The target is a GFA family protein from Tateyamaria, possibly a single domain of it.

Target sequence: MTRYMHSPILIGCKIAGPMRSRKVTVRFWQLGRIYLLQTSQRRSAMSRSGSCICGAVKFTITEPVTETGACHCSMCRKWSGGVFMGIQVPKGGMQIEGEDNLTVYTSSEWAERAFCKTCGSSVFYRVTAPGPLNGEMHVGMGTLTDPSGIPLTGELYIDLKPDGYAFAGEGRHQMTDAEVTAMFSASPQEHP

Starting minibinder sequence: DDDDFKELYEAAEKLYERLNSASSAEEIAEELKKIVEKYAKRQKNKKKREIARSILRMLKKSKSRFSVRWALRMFLVLAQQ

Predicted complex (target, then binder):
């Protein structure tokens, strides 16, 4: 294992005291410490939560959710029943309740995929390959309670997308199968 | 040598964490470009140099958060050996 970096702030970390700081502007503007607490509450308010269909698996993403990407590869299509719209979450950036209700399928040497054992909802896949990306999760945007305001900023395996549809909008970064494969040619690894 | 690549790898890890915390993708892209350029200049393996140049082309083409995130992922895998 050559990885040195886990985010210890996120793994097992509790923020000292609950995030109950009030947005009391009068007192807060007098002290820089109060301003920092207000900023911390705004970051906390940006977190997203979600669940499987039946609610047996629930989660909270504790890092900002700023974008979603689409994967058009055949594995993601079969797993999601369409296109997989993923939200990348760093190791330790998600809290899961009801984890015992997940079935985990080792989908490749690169990753495992988790779905609810009761309702079948595909919730996330996790990178299991040794290396710098180990533990990274990709959460299905469709499992969020509120997926609004999350722009689609990129598409992987665009040349494998079924030709019967396309996402609206222009200018997104699009990568082909060959482009993704070429990036790992010095260290061959399967596609996540 | 290996110590130089390790330092470049660790610098990229810090950038990856900053990207995950909603820091500016454009600022991170400029810092990553410098790291990848140093790597490419010192890397003797032709295939690894070509991958590093591919990362630089990606960053030149787009500095969107998606592109920068992908470039960082590529570089971390590349530099780890």
């Amino acid at each position: 294992m050559t990885r040195y970096m886990h985010s210890p702030i996120l793994i097992g970390c509790k923020i000292a005291g609950p995030m109950r700081s009030r947005k009391v502007t009068v007192r807060f503007w007098q002290l820089g410490r109060i301003y920092l607490l207000q900023t911390s509450q705004r970051r906390s308010a940006m977190s997203r939560s979600g669940s499987c269909i039946c609610g047996a698996v629930k989660f909270t993403i504790t890092e900002p959710v700023t974008e979603t990407g689409a994967c058009h590869c055949s594995m993601c299509r079969k797993w999601s029943g369409g296109v997989f719209m993923g939200i990348q979450v760093p190791k330790g950036g998600m809290q899961i309740e009801g984890e015992d209700n997940l079935t985990v399928y080792t989908s490749s040497e690169w990753a495992e995929r988790a779905f609810c054992k009761t309702c079948g909802s595909s919730v996330f896949y996790r990178v299991t390959a040794p290396g710098p990306l180990n533990g990274e999760m990709h959460v299905g945007m469709g499992t969020l309670t509120d997926p609004s305001g999350i722009p689609l900023t990129g598409e992987l395996y665009i040349d494998l997308k079924p030709d019967g549809y396309a996402f609206a909008g222009e200018g997104r970064h699009q990568m082909t199968d060959a482009e993704v494969t070429a990036m790992f040619s010095a260290s061959p690894q399967e596609h996540p | 040598d290996d110590d130089d690549f390790k330092e470049l790898y660790e610098a990229a890890e810090k950038l990856y964490e900053r990207l995950n915390s909603a820091s500016s993708a454009e600022e991170i892209a400029e810092e990553l470009k410098k790291i990848v350029e140093k790597y490419a200049k010192r890397q003797k393996n032709k295939k690894k140099r070509e991958i590093a140049r591919s990362i630089l082309r990606m960053l030149k083409k787009s500095k969107s958060r998606f592109s920068v995130r992908w470039a960082l992922r590529m570089f971390l895998v590349l530099a780890q050996q």

All structures and binding outcomes here are computed predictions, and none has been measured.

## Mutant 1: I35V

The edit I35V shortens Ile35, a residue in the binder's second helix with no lasting target contact. Binding is predicted to stay about the same, and the starting design remains the parent sequence. Val35 also stays clear of the target. Elsewhere, the hydrogen bonding to target Gln88 passes from binder Arg69 to Tyr16 and Arg73, apparently to little effect.

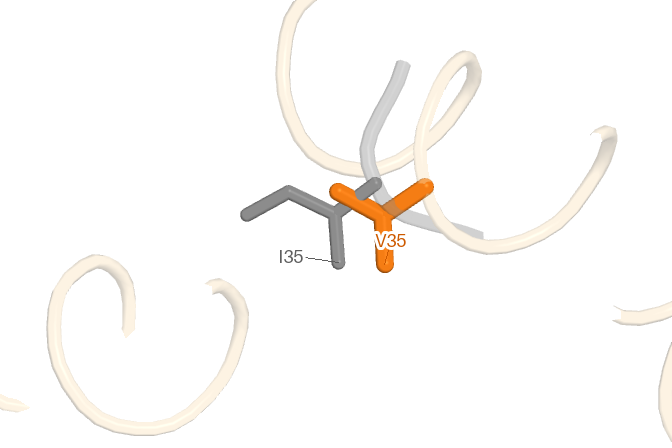
I35V, with no target residue near enough to draw; close-ups show the old side chain in gray, the new in orange and target residues in blue. These views use one predicted model apiece and draw its polar contacts as dashes; the text follows the consensus of the predictions, so the two can differ.

## Mutant 2: S62N

S62N replaces a binder loop serine that has no steady partner on the target. The edit is expected neither to help nor to hurt, and it is dropped. Asn62 only grazes target Gly171 and His173, while binder Trp70 picks up target Val180. These additions seem too marginal to matter.

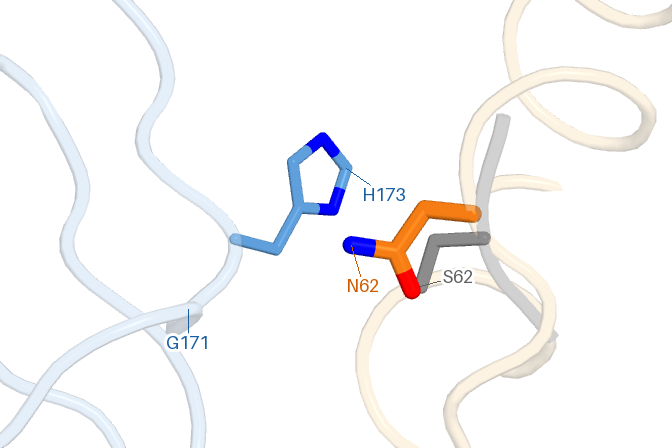
S62N beside target Gly171 and His173.

## Mutant 3: S23E, W70M, R73K, M74Q

Ser23 lies in a binder loop without regular target contact, and the other three residues belong to helix 4. Trp70 rests against target Leu156, Met175 and Met183. Arg73 meets target Leu133 and forms a salt bridge with Glu136, and Met74 lies against target Met183.

This mutant is predicted to bind better and becomes the parent sequence. Met70 keeps both target methionines but releases Leu156, Gln74 retains Met183, and Glu23 finds no partner. Lys73 preserves the arginine's contacts, reaches Met183 and hydrogen-bonds to target Gln88. Binder Tyr16 also bonds to Gln88, while Arg69 stops doing so. The slimmer methionine and lysine may fit this surface more easily, but no single edit can be credited.

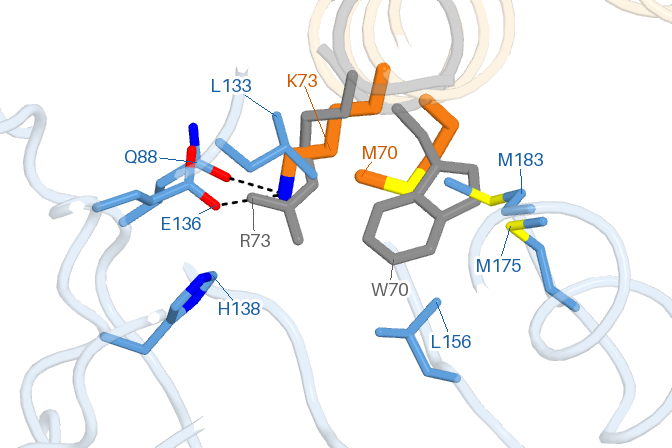
R73K and W70M among target Gln88, Leu133, Glu136, Leu156, Met175 and Met183.

## Mutant 4: N20F, F66W, L76A

In helix 1 of the binder, Asn20 touches target Pro90. In helix 4, Phe66 nestles against target Thr153, Gly154, Leu156 and His173, and Leu76 covers target Pro132.

The mutant is predicted to bind far more weakly and is discarded. No reliable bound arrangement emerges, so its contacts are unknown. Tryptophan may be too large for the Phe66 site, and alanine offers Pro132 less nonpolar surface, though the phenylalanine at 20 could also be responsible.

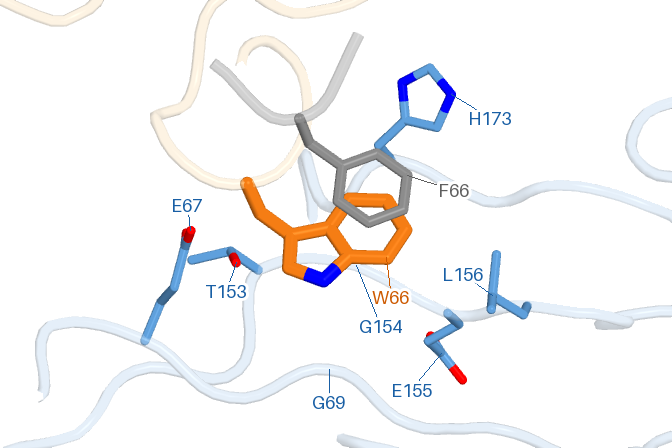
F66W near target Thr153, Gly154, Leu156 and His173.

## Mutant 5: Y16T, S21A, K48Q, R69P

Binder Tyr16, in helix 1, hydrogen-bonds to target Gln88 and Glu136 and leans on Leu133. Ser21 and Lys48 merely brush target Pro64 and Glu190, respectively. Arg69, in helix 4, pairs its charge with target Glu67 and lies along Gln88.

These edits are predicted to destabilize the complex severely, so the parent sequence stands. The model cannot place the binder with confidence. Threonine probably lacks the reach of tyrosine, while proline removes a positive charge and, having no backbone NH, may disrupt helix 4.

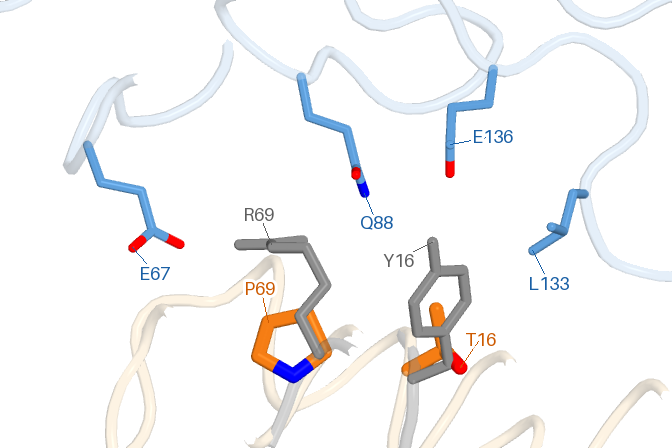
Y16T and R69P, laid onto the earlier design's pose, with target Glu67, Gln88, Leu133 and Glu136.

## Mutant 6: K44R, R65K, L76E, L78F

Neither Lys44, in a binder loop, nor Leu78, in helix 4, holds a target contact. Also in helix 4, Arg65 lies against target Glu67 and Leu76 against target Pro132.

The combination is expected to hurt binding greatly and is rejected. Its placement on the target is uncertain. A charged glutamate facing the nonpolar proline ring is one plausible cause, and crowding by the larger Phe78 is another.

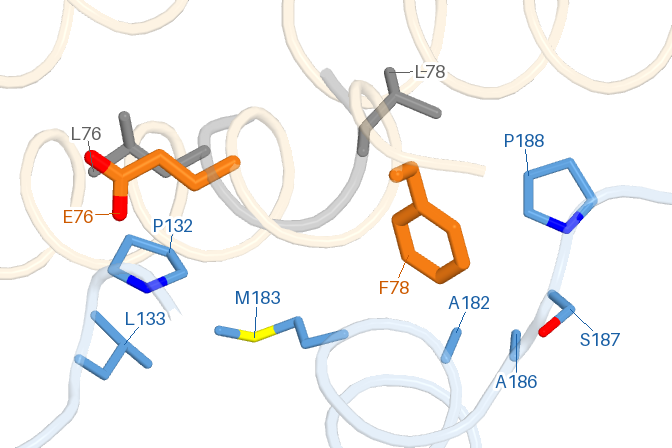
L78F and L76E, laid onto the earlier design's pose, near target Pro132, Leu133, Met183 and Ala186.

## Mutant 7: S21K

The lone edit S21K falls in binder helix 1, where Ser21 just skims target Pro64. It is predicted to boost binding, and Lys21 joins the parent sequence.

The lysine forms a salt bridge with target Glu63, and binder Val77 gains contact with target Ser187. Here the improvement belongs to one edit. The likely explanation is that a long, positive side chain reaches an acidic loop residue that serine leaves unpaired.

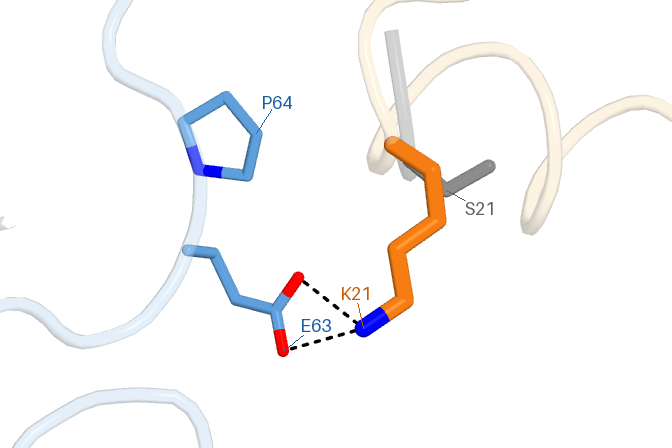
S21K with target Glu63 and Pro64.

## Mutant 8: M58R

M58R puts a charge in binder helix 3, where Met58 touches target His173 and Met183. No real change in binding is predicted, so methionine stays. Arg58 keeps Met183 and loses His173. The hydrocarbon stretch of arginine may partly substitute for methionine, while its charge gains no salt bridge.

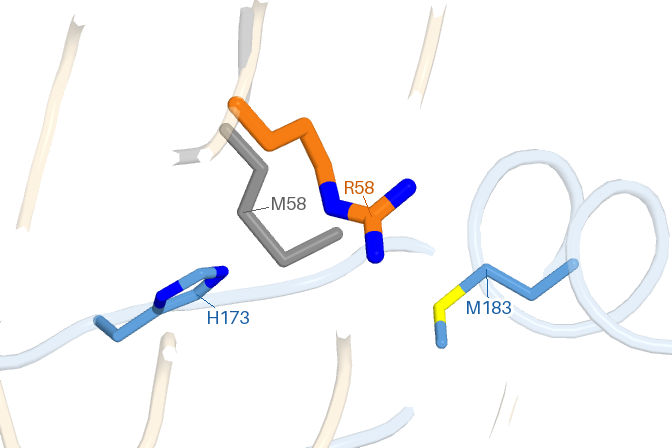
M58R next to target His173 and Met183.

## Mutant 9: E50R, K61R, S67A, V77F

Glu50 and Lys61, in binder helix 3, have no consistent target contacts. In helix 4, Ser67 touches and hydrogen-bonds to target His173, and Val77 meets target Phe184 and Ser187.

The mutant is predicted to bind about as well as the parent sequence and is not kept. Both arginines remain unengaged. Ala67 still touches His173 but loses the hydrogen bond, while Phe77 spreads across target Trp110, Pro132, Leu133 and Phe184. A gain at 77 might offset a loss at 67, or both might be minor.

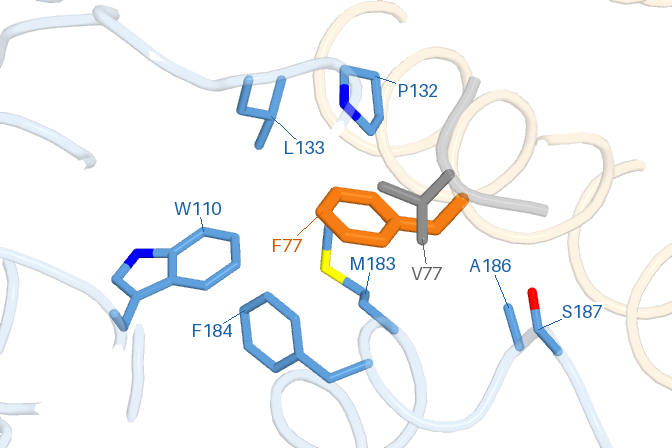
V77F among target Trp110, Pro132, Leu133, Phe184 and Ser187.

## Mutant 10: Y16H, K73R, Q80V

Binder Tyr16 and Lys73 each engage target Gln88, Leu133 and Glu136, and Lys73 also touches Phe184. Gln80, at the end of helix 4, lightly contacts target Gly131 and Pro132.

Together the edits are predicted to diminish binding, and the parent sequence is retained. His16 makes only faint contact with Gln88 and Glu136. Arg73 keeps Leu133 and the salt bridge but gives up Gln88 and Phe184. Val80 settles against Pro132, and elsewhere binder Ile51 gains target Ala186 as Val77 loses Ser187. The lost hydrogen bonds at 16 and 73 probably outweigh the added nonpolar contact.

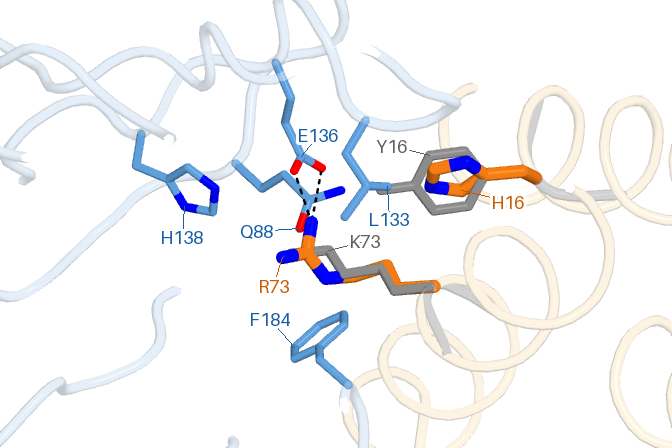
K73R and Y16H, with the old binder laid onto the new pose, near target Gln88, Leu133, Glu136 and Phe184.

## Mutant 11: L19H, K34P, V77L

Binder Leu19 in helix 1 and Lys34 in helix 2 lack stable target contacts. Val77, in helix 4, sits against target Phe184 and Ser187.

This mutant is predicted to bind more tightly, and all three edits enter the parent sequence. Leu77 contacts target Pro132, Leu133 and Phe184. His19 grazes target Glu67, which binder Phe66 now also rests against, and Pro34 stays off the interface. Leucine's longer reach into a nonpolar patch is the likeliest explanation, but it is not tested alone. Phenylalanine reaches the same patch in mutant 9, alongside other edits, with no net gain.

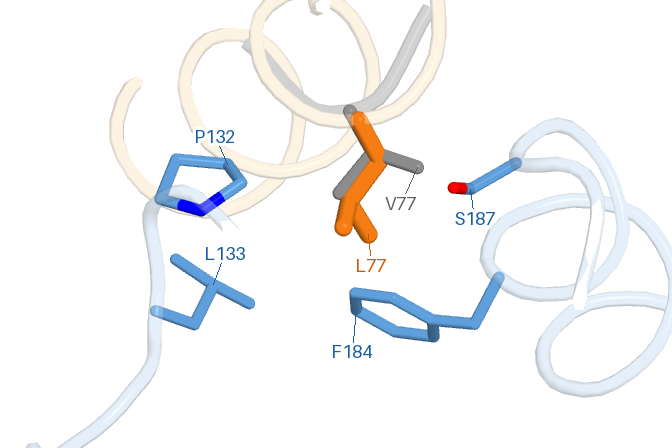
V77L with target Pro132, Leu133, Phe184 and Ser187.

## Mutant 12: Y9H, R69Q, K73A, L77N

Tyr9, in binder helix 1, lies on target Pro132. In helix 4, Arg69 and Lys73 form salt bridges with target Glu67 and Glu136, respectively, and both contact Gln88. Leu77 occupies the nonpolar patch of target Pro132, Leu133 and Phe184.

The mutant is predicted to bind much worse and is set aside. No trustworthy complex is obtained. Removing both positive charges and offering a polar asparagine to a greasy surface could each be costly.

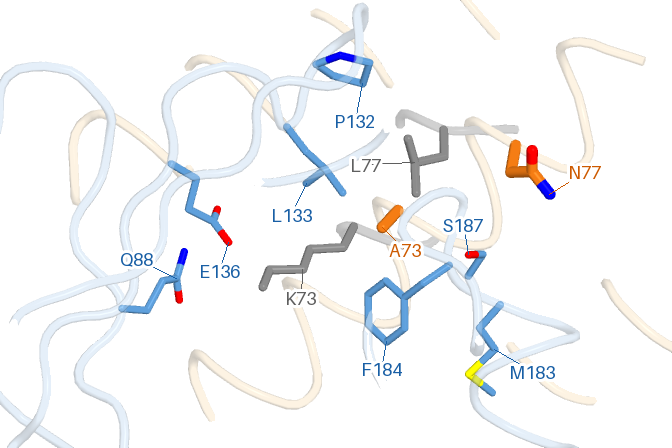
L77N and K73A near target Gln88, Pro132, Leu133, Glu136 and Phe184.

## Mutant 13: A22F, I51L, R65A, K73S

Binder Ala22, in a loop, touches target Pro64, and Ile51 in helix 3 brushes target Ala186. Arg65 lies beside target Glu67, while Lys73 engages target Gln88, Leu133 and Glu136.

These edits are expected to hurt badly, and none is carried forward. The binding mode is left unresolved. Serine cannot replace lysine's charge or reach, which may explain the loss, although shortening Arg65 or enlarging Ala22 could contribute.

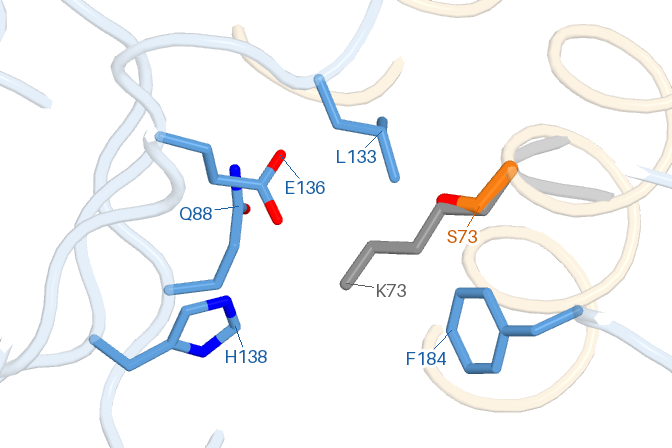
K73S with target Gln88, Leu133 and Glu136.

## Mutant 14: F66M, R69V, Q74L, L76V

All four edits lie in binder helix 4. Phe66 makes a backbone hydrogen bond to target Glu67 and also contacts Thr153, Gly154, Leu156 and His173. Arg69 engages target Glu67 and Gln88, Gln74 touches target Met183, and Leu76 touches target Pro132.

A steep drop in binding is predicted, leaving the parent sequence unchanged. There is no dependable model of the new contacts. The mutant gives up a flat aromatic ring and a salt-bridging charge, and its two valines suit a helix poorly, so several causes are plausible.

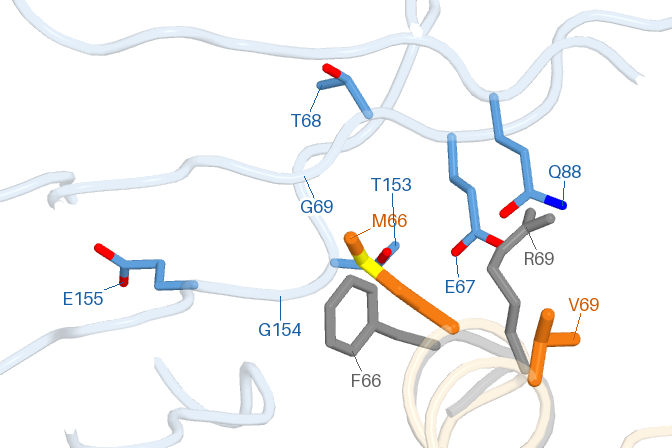
F66M and R69V near target Glu67, Gln88, Thr153 and Gly154.

## Mutant 15: Q80S

Q80S trims binder Gln80, which now rests on target Pro132 at the end of helix 4. Predicted binding is essentially unaffected, and glutamine is kept. Ser80 still touches Pro132, suggesting that this contact does not need a long side chain.

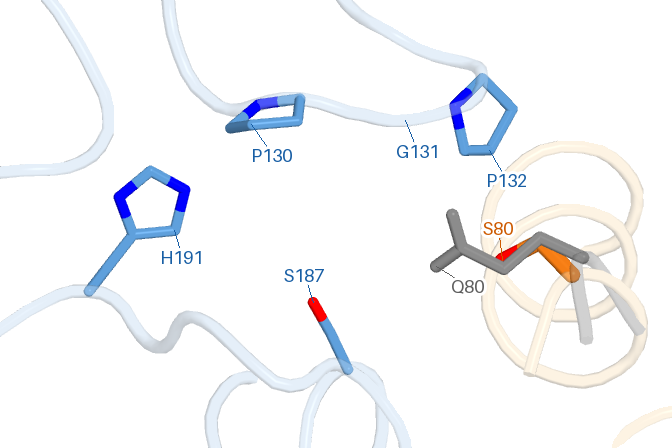
Q80S beside target Pro130, Gly131 and Pro132.

## Mutant 16: H19Y, N20R, A22V, K73E

Around the end of binder helix 1, His19 grazes target Glu67, Asn20 touches Pro90 and Ala22 touches Pro64. In helix 4, Lys73 contacts target Gln88 and Leu133 and pairs with Glu136.

The edits are predicted to destabilize the complex strongly and are rejected. The binder shifts on the target, and several new contacts appear. Tyr19 hydrogen-bonds to Glu67, Arg20 forms a salt bridge with Glu136, and Val22 adds Thr66. Binder Arg65 also bonds to target Thr66 and Glu67.

However, Glu73, while keeping Gln88 and Leu133, places its negative charge close to Glu136. Binder Lys21 loses target Glu63, and Phe66 loses its backbone hydrogen bond. Charge repulsion is a likely cause, and the new contacts evidently do not compensate.

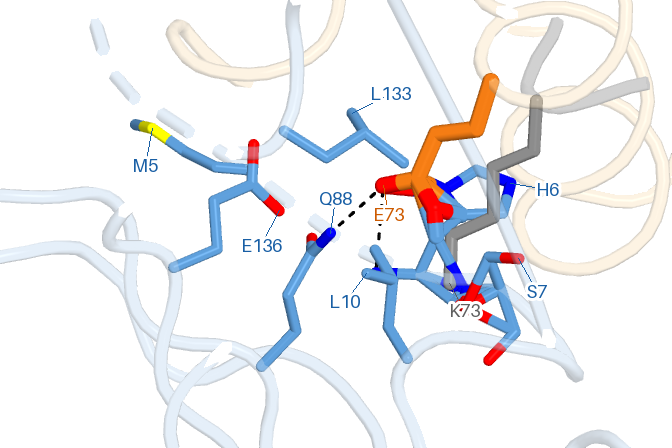
K73E near target Gln88, Leu133 and Glu136.

## Mutant 17: R42L

R42L replaces an arginine in binder helix 2 that has no persistent target contact. The mutant is predicted to bind no better or worse, so Arg42 remains. Leu42 is likewise off the interface, which probably explains why losing the charge matters so little.

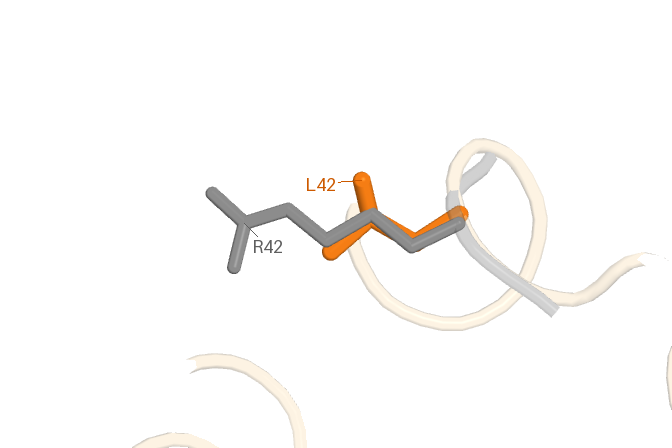
R42L, with no target residue close enough to be drawn.

## The best design and its interface

The best design is mutant 11, which carries L19H, S21K, S23E, K34P, W70M, R73K, M74Q and V77L. It is predicted to bind far better than the starting design, with a confidently modelled interface.

Final sequence: DDDDFKELYEAAEKLYERHNKAESAEEIAEELKPIVEKYAKRQKNKKKREIARSILRMLKKSKSRFSVRMALKQFLLLAQQ

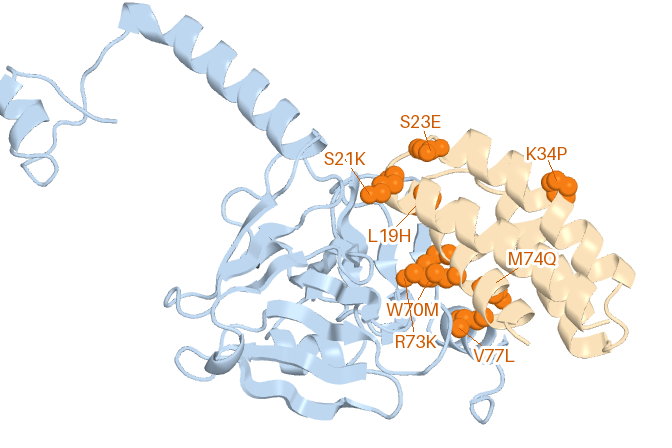
The final complex, with the target in pale blue, the binder in pale orange and side chains that differ from the start as orange spheres.

Binder helix 4 carries most of the interface, supported by helix 1. The predictions favor positive side chains facing the target's glutamates: Lys21 for Glu63, Arg69 for Glu67 and Lys73 for Glu136. Binder Tyr16 complements them by hydrogen-bonding to target Gln88 and Glu136. Only the benefit of Lys21 is isolated by a single edit, so the other preferences are inferred from combinations.

The predictions also favor well-fitted nonpolar side chains. Binder Phe66 sits against target Thr153, Gly154, Leu156 and His173, and Met70 against target Met175, Met183 and Phe184. Binder Tyr9, Leu76 and Leu77 surround target Pro132, with Leu77 extending to Leu133 and Phe184. Binder positions 35, 42, 58, 62 and 80 tolerate the single edits tried.

The predictions argue against a short or acidic residue at binder position 73, a shorter one at 16 and a polar one at 77. They also discourage replacing Arg65, Phe66, Arg69 or Leu76, since every mutant that does so is predicted to bind far worse, though always with other edits present.